Designing a minibinder against a response regulatory domain

The target is a response regulatory domain-containing protein from Spermatophyta.

Target sequence: MADYGDEPHVLAVDDNLVDRKMIEALLKNSSCRVTTAENGMRALEYLGIRDDQPGESSVSATTSKVNLIITDYCMPGMTGFELLKKVKGSSILKEVPVVIVSSENVPTRINKCLAEGAQMFMLKPLKASDVKKLRCHLMNCRT

Starting binder sequence: LMNLEEFYRSAKREVQRLLRQGRPQQALAAFKDMDREFKRRARQRRQEMREAGAGGQALARFDARMAGILRRMEAFYDEEVAPAL

Modelled complex:
Amino acid sequence: MADYGDEPHVLAVDDNLVDRKMIEALLKNSSCRVTTAENGMRALEYLGIRDDQPGESSVSATTSKVNLIITDYCMPGMTGFELLKKVKGSSILKEVPVVIVSSENVPTRINKCLAEGAQMFMLKPLKASDVKKLRCHLMNCRT
Amino acid sequence: LMNLEEFYRSAKREVQRLLRQGRPQQALAAFKDMDREFKRRARQRRQEMREAGAGGQALARFDARMAGILRRMEAFYDEEVAPAL
């Protein structure tokens, strides 16, 4: 069972500086704790997943638990799909929801992400309502 | 071709010009273009270095220089671009 506490912790991954700053602001305005990563490799380092150890992970339990990962799809080096696969291949992190965001509505990409276990696929630009819906889902929507 | 430092300085001047003209949305668009193109050029240059046989130390030094410019670019956004929006 996921422990989301009073503020869910979101890891936001995007190589575009402006988009990363904007999603960080949206999340903070929706009562989320936010950690950002500028690429997939930095995200893996934060999560404790070794980039050359398929299916193996080591999460630092003493620093911070991530309740949701939001990642851009199109990133150089490691795409959001590749990051999704590494998270879902981790015995410890596979239960953490992963949301893929993209500026393009490409059905084959959407289907691949959902089949690999993405919680959802969303189109940029994200709105406050999108983040509110995600947060509400994580927190089991309260009155 | 213009080196990456010269590219950044030139693109930054264009963003600053648009800000001084009171056109912050156009400045934001120019900033986004600068960020995208800088990263594209940096990746291309890194690949060229690797294909030319550059060792791990040379690639690491290049990466550190690029990270330094990206940090300056982020500071520029935070200090001059974002406040104008």
């Amino acid at each position: 069972m996921a422990d989301y506490g009073d503020e869910p912790h979101v890891l936001a991954v995007d190589d575009n500086l402006v988009d990363r700053k904007m999603i960080e602001a949206l999340l903070k305005n929706s009562s989320c704790r936010v950690t950002t990563a500028e690429n997939g490799m930095r995200a893996l380092e934060y999560l404790g997943i070794r980039d050359d150890q398929p299916g193996e992970s080591s999460v630092s339990a003493t620093t911070s638990k991530v309740n949701l990962i939001i990642t851009d799809y199109c990133m150089p080096g490691m795409t959001g799909f590749e990051l999704l696969k590494k998270v879902k291949g981790s015995s410890i992190l596979k239960e953490v929801p992963v949301v893929i965001v993209s500026s393009e509505n490409v059905p084959t990409r959407i289907n691949k992400c959902l089949a690999e276990g993405a919680q959802m696929f969303m189109l940029k630009p994200l709105k406050a309502s999108d983040v509110k819906k995600l947060r509400c889902h994580l927190m089991n929507c309260r009155t | 071709l213009m080196n990456l430092e010269e590219f950044y300085r030139s693109a930054k001047r264009e963003v600053q010009r648009l800000l001084r003209q009171g056109r912050p949305q156009q400045a934001l668009a120019a900033f986004k273009d600068m960020d995208r193109e800088f990263k594209r050029r940096a990746r291309q240059r890194r690949q060229e270095m690797r294909e030319a046989g550059a060792g791990g130390q040379a690639l690491a030094r290049f990466d550190a220089r690029m990270a330094g410019i990206l940090r300056r670019m982020e500071a520029f956004y935070d200090e001059e671009v974002a406040p104008a929006l």

All structures and binding outcomes described here are computed predictions, not measurements.

1. What happens when the binder takes A42V and E48Q in helix 2 and A58E in helix 3, where none of the old residues keeps a steady contact with the target? The design scores about level with the starting sequence, which remains the baseline. The new side chains make no lasting contact either, which probably explains why so little changes.

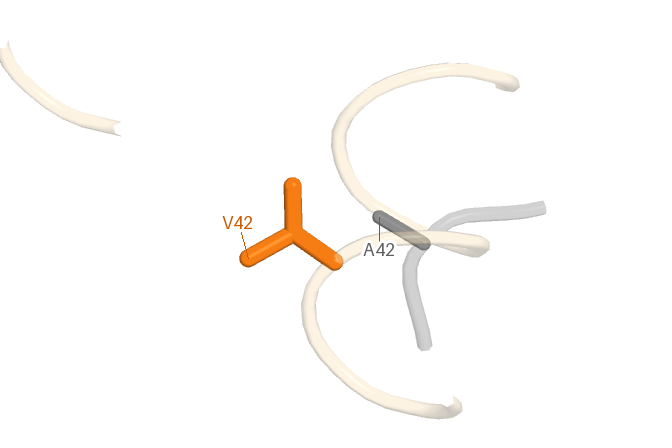
Close-up of A42V, with the old side chain gray and the new one orange; target residues, blue in close-ups, are too distant to be drawn here. Only one of the repeated predictions is pictured each time, with dashes for its possible hydrogen bonds; a bond that most other predictions lack is treated as absent in the text.

2. Binder Lys39 in helix 2 hydrogen-bonds to the backbone of target Asp15. In helix 3, Met73 grazes target Leu17, while Glu74 rests against target Leu17 and Lys21 and forms a salt bridge with that lysine. How do K39R, M73Q and E74R fare together? They score far below the baseline, and the binder has no reliable predicted placement. Arginine at position 74 may repel target Lys21, though the other substitutions could contribute.

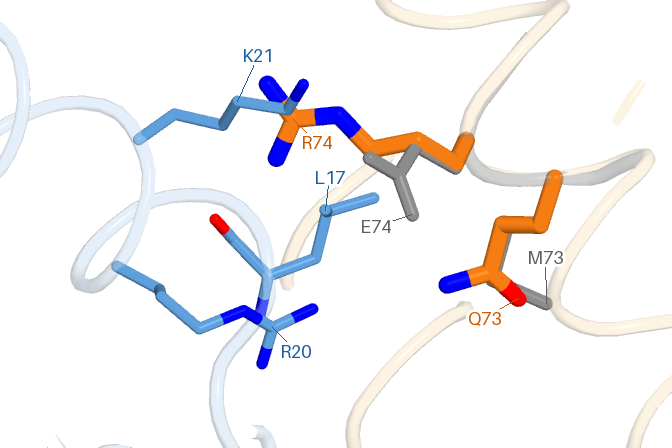
E74R and M73Q, overlaid on the baseline pose, with target Leu17, Arg20 and Lys21.

3. What about K32R, E74N and A84I? Binder Lys32 in helix 2 lies against target Val18, Glu74 pairs with target Lys21, and Ala84 in helix 3 has no steady partner. This design is far inferior by the score, with no dependable binding geometry. Neutral asparagine cannot form a salt bridge, so losing the attraction to target Lys21 is one possible cause.

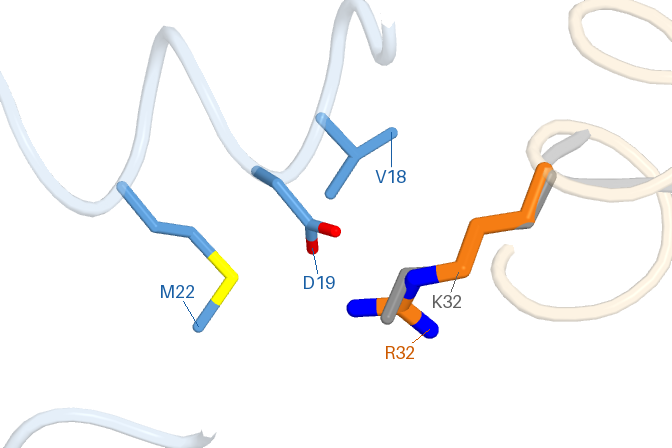
K32R, overlaid on the baseline pose, with target Val18, Asp19 and Met22.

4. In binder helix 2, Asp35 hydrogen-bonds to the backbone of target Leu17, and Arg43 leans on target Pro76. What do D35E and R43D do alongside E74K, at the partner of target Lys21? The result scores far below the baseline, and its placement is uncertain. Two charges reverse at once, and a lysine facing target Lys21 is a plausible liability.

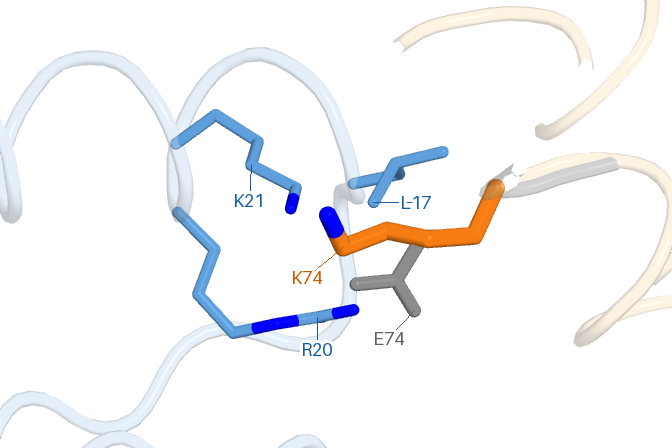
E74K, overlaid on the baseline pose, with target Leu17, Arg20 and Lys21.

5. Do A42V and E48Q, at helix 2 positions with no steady target contact, behave differently without A58E? The design again scores about the same as the baseline, and neither substitution is kept. Binder Val42 and Gln48 still do not engage the target, and the comparison with design 1 suggests that A58E has little effect there.

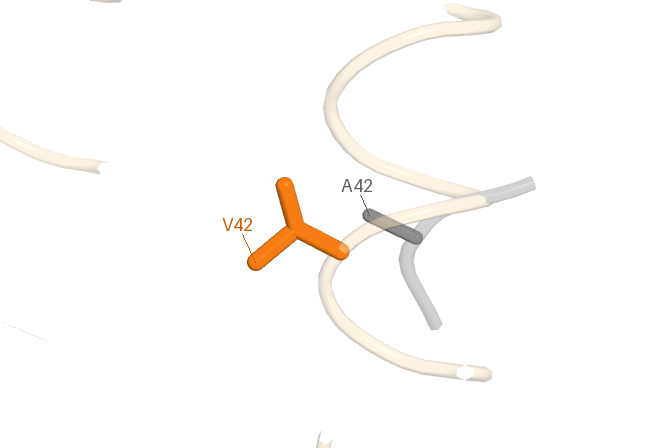
A42V, with no target residue near enough to be drawn.

6. Binder Lys32 touches target Val18, and Asp78 in helix 3 forms another salt bridge to target Lys21. How does the binder respond to the hydrophobic pair K32V and D78I? It scores far below the baseline, with no convincing bound arrangement. Isoleucine cannot balance the target lysine's charge, and both new residues are beta-branched, which may make the helices less stable.

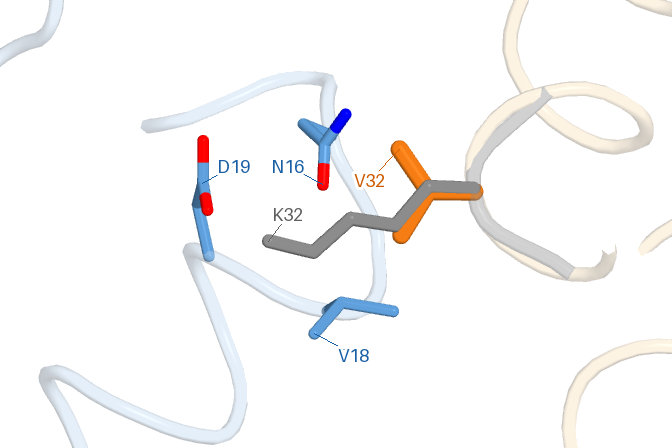
K32V, overlaid on the baseline pose, with target Asn16, Val18 and Asp19.

7. Binder Leu28 in helix 2 sits against target Val18, while Glu79 in helix 3 has no steady target contact. What follows from L28A and E79R? The design is superior by the score and becomes the baseline, carrying both substitutions forward. Ala28 only brushes target Val18, and Arg79 has no lasting partner. Binder Lys32, however, gains a hydrogen bond from its backbone to target Asn16 and contact with target Asp19. The smaller residue may let helix 2 settle closer, although neither substitution is tested alone.

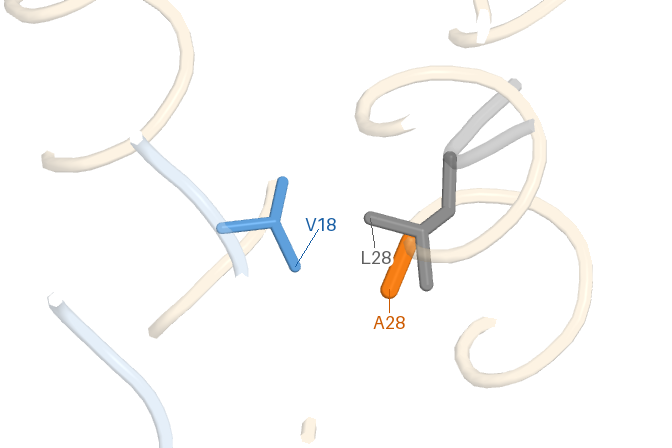
L28A with target Val18.

8. What is the effect of R43M, M73Y and D78E, where binder Arg43 meets target Pro76, Met73 skims target Leu17, and Asp78 pairs with target Lys21? The design scores far below the new baseline and cannot be placed with confidence. Position 78 stays acidic, so its extra length, the bulk of tyrosine or the loss of arginine could each be responsible.

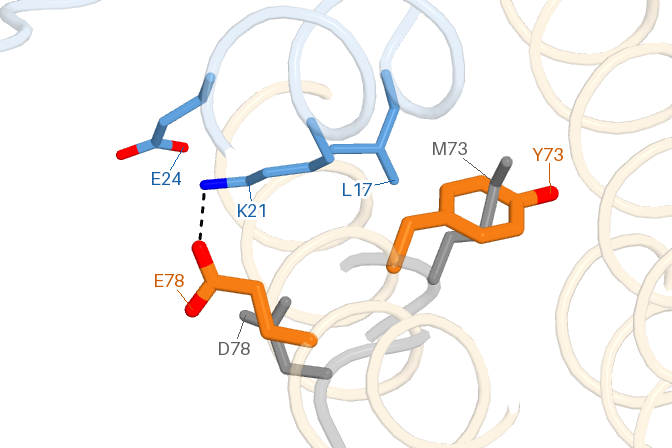
D78E and M73Y with target Leu17, Lys21 and Glu24.

9. Binder Lys39 bonds to the backbone of target Asp15, and Asp78 bridges to target Lys21. What happens when K39H and D78Y put rings at both sites? By the score the design is far inferior, and no clear pose emerges. Histidine may fall short of the target backbone, while tyrosine lacks the charge for a salt bridge.

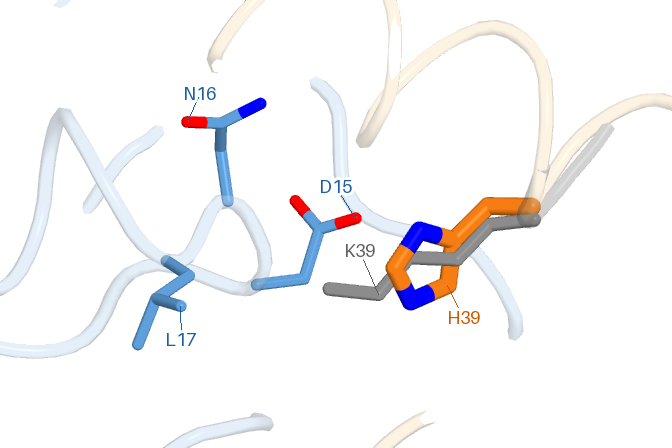
K39H, overlaid on the baseline pose, with target Asp15, Asn16 and Leu17.

10. How do A28G and R43K compare with the baseline, in which binder Ala28 lightly touches target Val18 and Arg43 rests on target Pro76? The pair scores far below it, leaving the binding mode unresolved. Glycine's flexibility may loosen helix 2. Lysine keeps the positive charge but lacks arginine's flat guanidinium group, which may suit the proline ring.

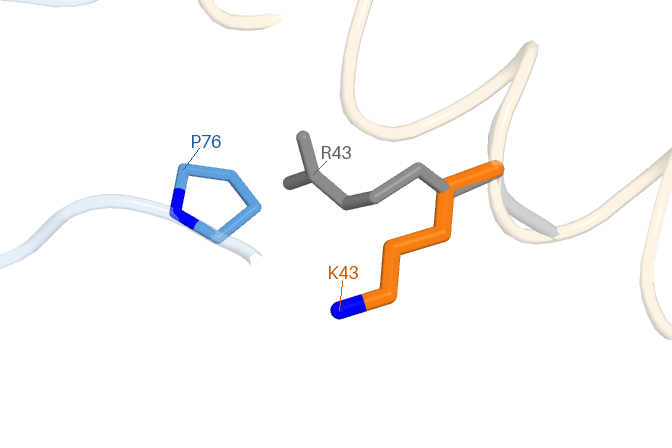
R43K, overlaid on the baseline pose, with target Pro76.

11. Binder Tyr77 in helix 3 lies across target Leu17, Val18 and Lys21. Nearby Glu74 pairs with that lysine, and Arg43 meets target Pro76. What comes of R43V, E74Q and Y77F? The design is far inferior by the score and lacks a trustworthy pose. The helix 3 substitutions roughly preserve shape but remove a charge and a hydroxyl, and either loss may matter, as may valine's short reach.

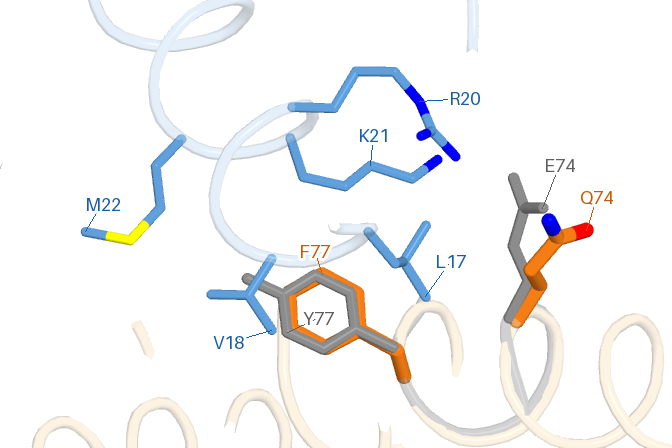
E74Q and Y77F, overlaid on the baseline pose, with target Leu17, Val18, Arg20, Lys21 and Met22.

12. Binder Lys32 now bonds through its backbone to target Asn16, touches target Val18 and forms a salt bridge with target Asp19, while Asp78 pairs with target Lys21. Where do K32Y and D78W leave the design? It scores far below the baseline, with no settled position on the target. Aromatic rings offer packing surface but replace neither charge pair, which is the likely cost.

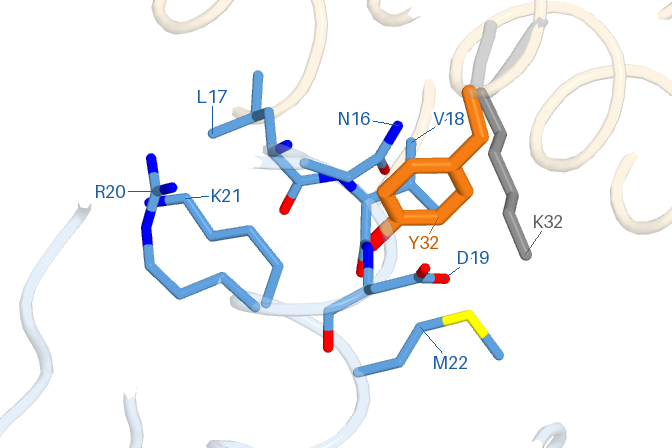
K32Y, overlaid on the baseline pose, with target residues Asn16 through Met22.

13. What if Y77D and D78P replace the binder tyrosine that covers target Leu17, Val18 and Lys21 and the aspartate that pairs with that lysine? This combination is far inferior by the score, and its docking is uncertain. Moving the acid along by one position probably cannot make up for the lost ring, and proline may distort helix 3.

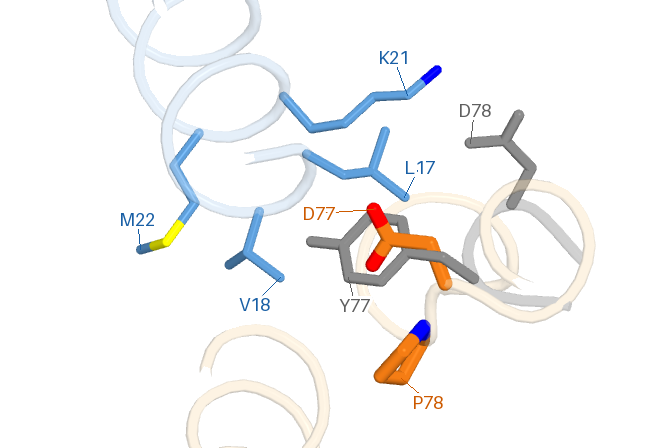
Y77D and D78P, overlaid on the baseline pose, with target Leu17, Val18, Lys21 and Met22.

14. Binder Arg36 in helix 2 just reaches target Asn16, while Tyr77 spans target Leu17, Val18 and Lys21. How does a design with R36H and Y77K perform? It scores far below the baseline, without a reliable pose. A reasonable suspect is lysine at position 77, which would bring positive charge beside hydrophobic target residues and another lysine.

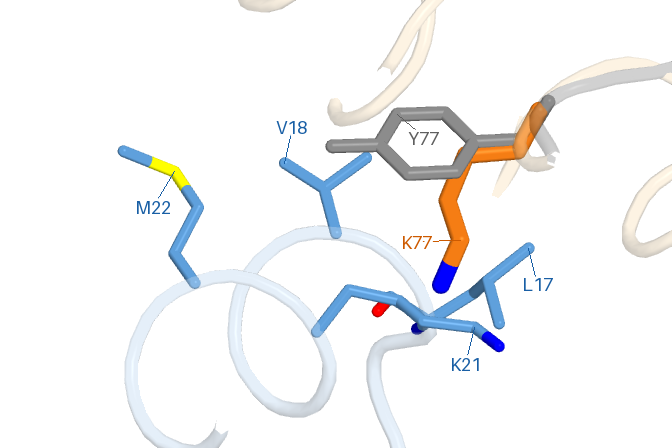
Y77K, overlaid on the baseline pose, with target Leu17, Val18, Lys21 and Met22.

15. What do the neutral, polar substitutions D35S, R36T and Y77Q bring? In the baseline, binder Asp35 hydrogen-bonds to target Asn16 and the Leu17 backbone, Arg36 grazes target Asn16, and Tyr77 covers target Leu17, Val18 and Lys21. The design is far inferior by the score, and no bound arrangement is well supported. Serine may be too short to keep aspartate's bonds, and glutamine offers less packing surface than tyrosine.

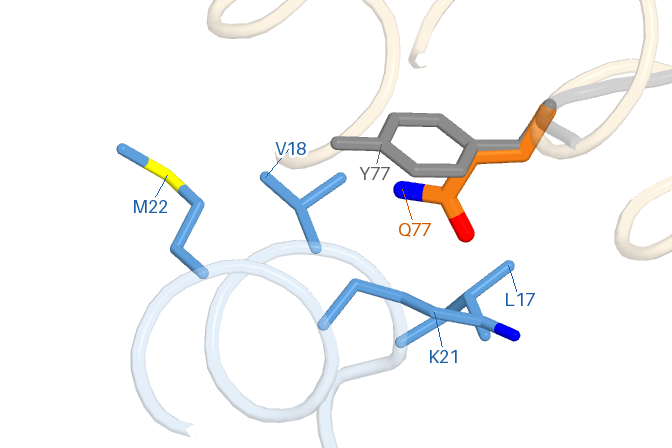
Y77Q, overlaid on the baseline pose, with target Leu17, Val18, Lys21 and Met22.

16. Binder Phe31 in helix 2 presses against target Leu17 and Val18, while Ser10 in helix 1 and Ala82 in helix 3 have no steady target contact. What results from S10T, F31L and A82G? The design scores far above the baseline and replaces it, so all three substitutions are kept. Leu31 packs against target Val18 alone, and Thr10 and Gly82 stay out of the interface. Leucine may fit more comfortably than the larger ring, but the contacts do not explain so large a gain, and its share cannot be separated from the others.

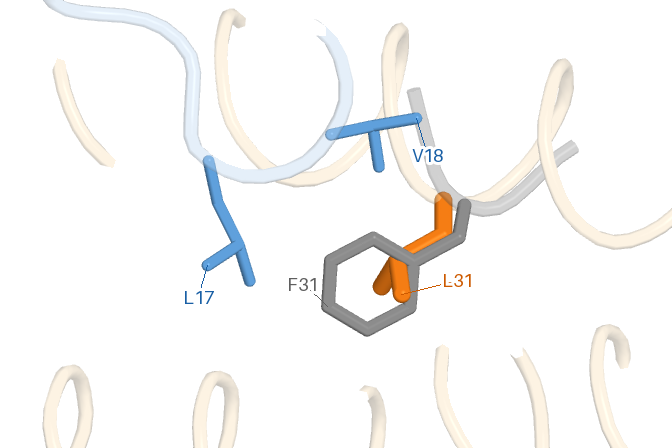
F31L with target Leu17 and Val18.

17. How does helix 2 respond to L31R, K32W and R36Q? Binder Leu31 touches target Val18, Lys32 engages target Asn16, Val18 and Asp19, and Arg36 brushes target Asn16. Against the new baseline the design is far inferior by the score, with no credible placement. Arginine may bury a charge beside the target valine, and tryptophan cannot keep the salt bridge to target Asp19.

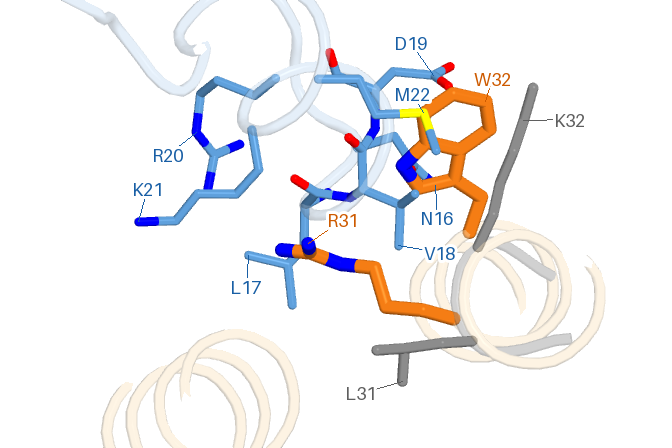
K32W and L31R, overlaid on the baseline pose, with target residues Asn16 through Met22.

18. Binder Ala28 skims target Val18 and Met22, Asp35 bonds to target Asn16 and the Leu17 backbone, and Glu74 lies against target Leu17 and Lys21, pairing with the latter. What do A28K, D35E and E74D do? The design scores far below the baseline, although many contacts survive. Lys28 packs against target Val18 and Met22, Glu35 keeps the hydrogen bonds, and Asp74 keeps the salt bridge but no longer packs against target Lys21. Binder Lys39 even gains a salt bridge to target Asp15 and escapes the like charge of target Arg20. However, Lys32 loses its backbone bond to target Asn16, and Arg43 leaves target Pro76, suggesting that the altered side-chain lengths shift helix 2 into a poorer fit.

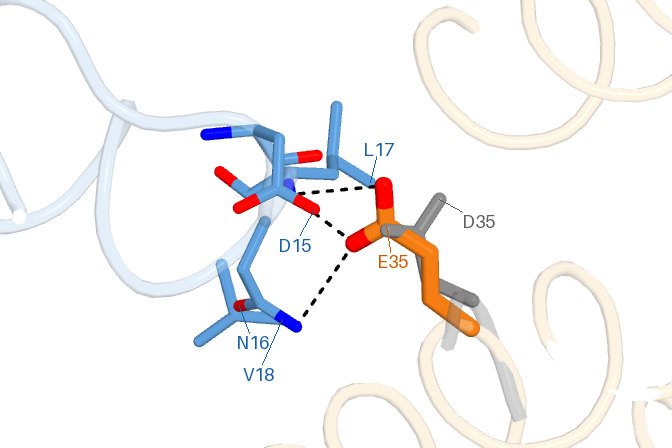
D35E with target Asp15, Asn16, Leu17 and Val18.

19. What happens with L31Y, D35L and K39Y, where binder Leu31 meets target Val18, Asp35 bonds to target Asn16 and Leu17, and Lys39 bonds to the backbone of target Asp15? The design scores far below the baseline, and its pose is unresolved. Leucine's side chain cannot hydrogen-bond, and the two tyrosines may crowd this face of helix 2.

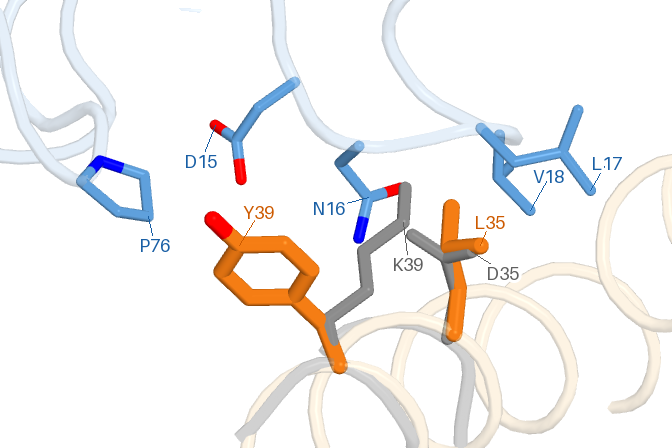
K39Y and D35L, overlaid on the baseline pose, with target Asp15, Asn16, Leu17, Val18 and Pro76.

The best overall is design 16, which carries S10T, L28A, F31L, E79R and A82G. It scores far above the starting binder, and its interface is predicted with confidence.

Final binder sequence: LMNLEEFYRTAKREVQRLLRQGRPQQAAAALKDMDREFKRRARQRRQEMREAGAGGQALARFDARMAGILRRMEAFYDREVGPAL

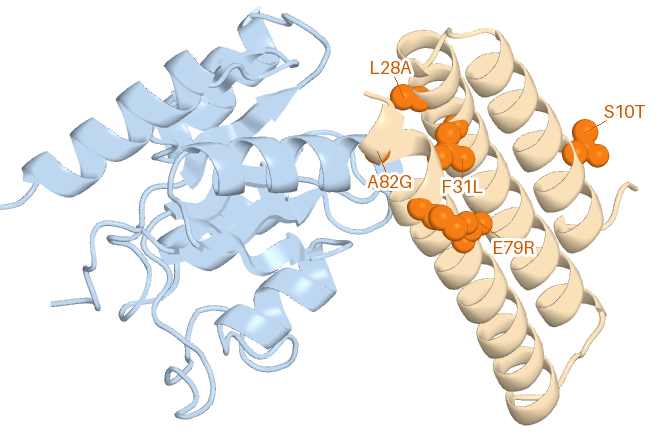
The whole final complex, with the target pale blue, the binder pale orange and side chains that differ from the start shown as orange spheres.

The predictions favor a binder that sets two helices against the target stretch from Asp15 to Lys21. On helix 2, they favor modest hydrophobic side chains, Ala28 and Leu31, near target Val18. Polar residues follow: Lys32 for target Asn16 and Asp19, Asp35 for target Asn16 and the Leu17 backbone, Lys39 for the backbone of target Asp15, and Arg43 against target Pro76. On helix 3, they favor the acids Glu74 and Asp78 around target Lys21, with Tyr77 covering that lysine and target Val18.

The predictions disfavor designs that remove or reverse these charges, replace Tyr77, crowd helix 2 with aromatic rings, or put glycine or proline at the interface. Even designs with charge-preserving exchanges at the contact positions score far lower, so length and shape probably matter too. Because the substitutions come in groups, each of these preferences is an inference. The gains in predicted binding come from designs that keep the polar network intact and carry less bulk beside target Val18.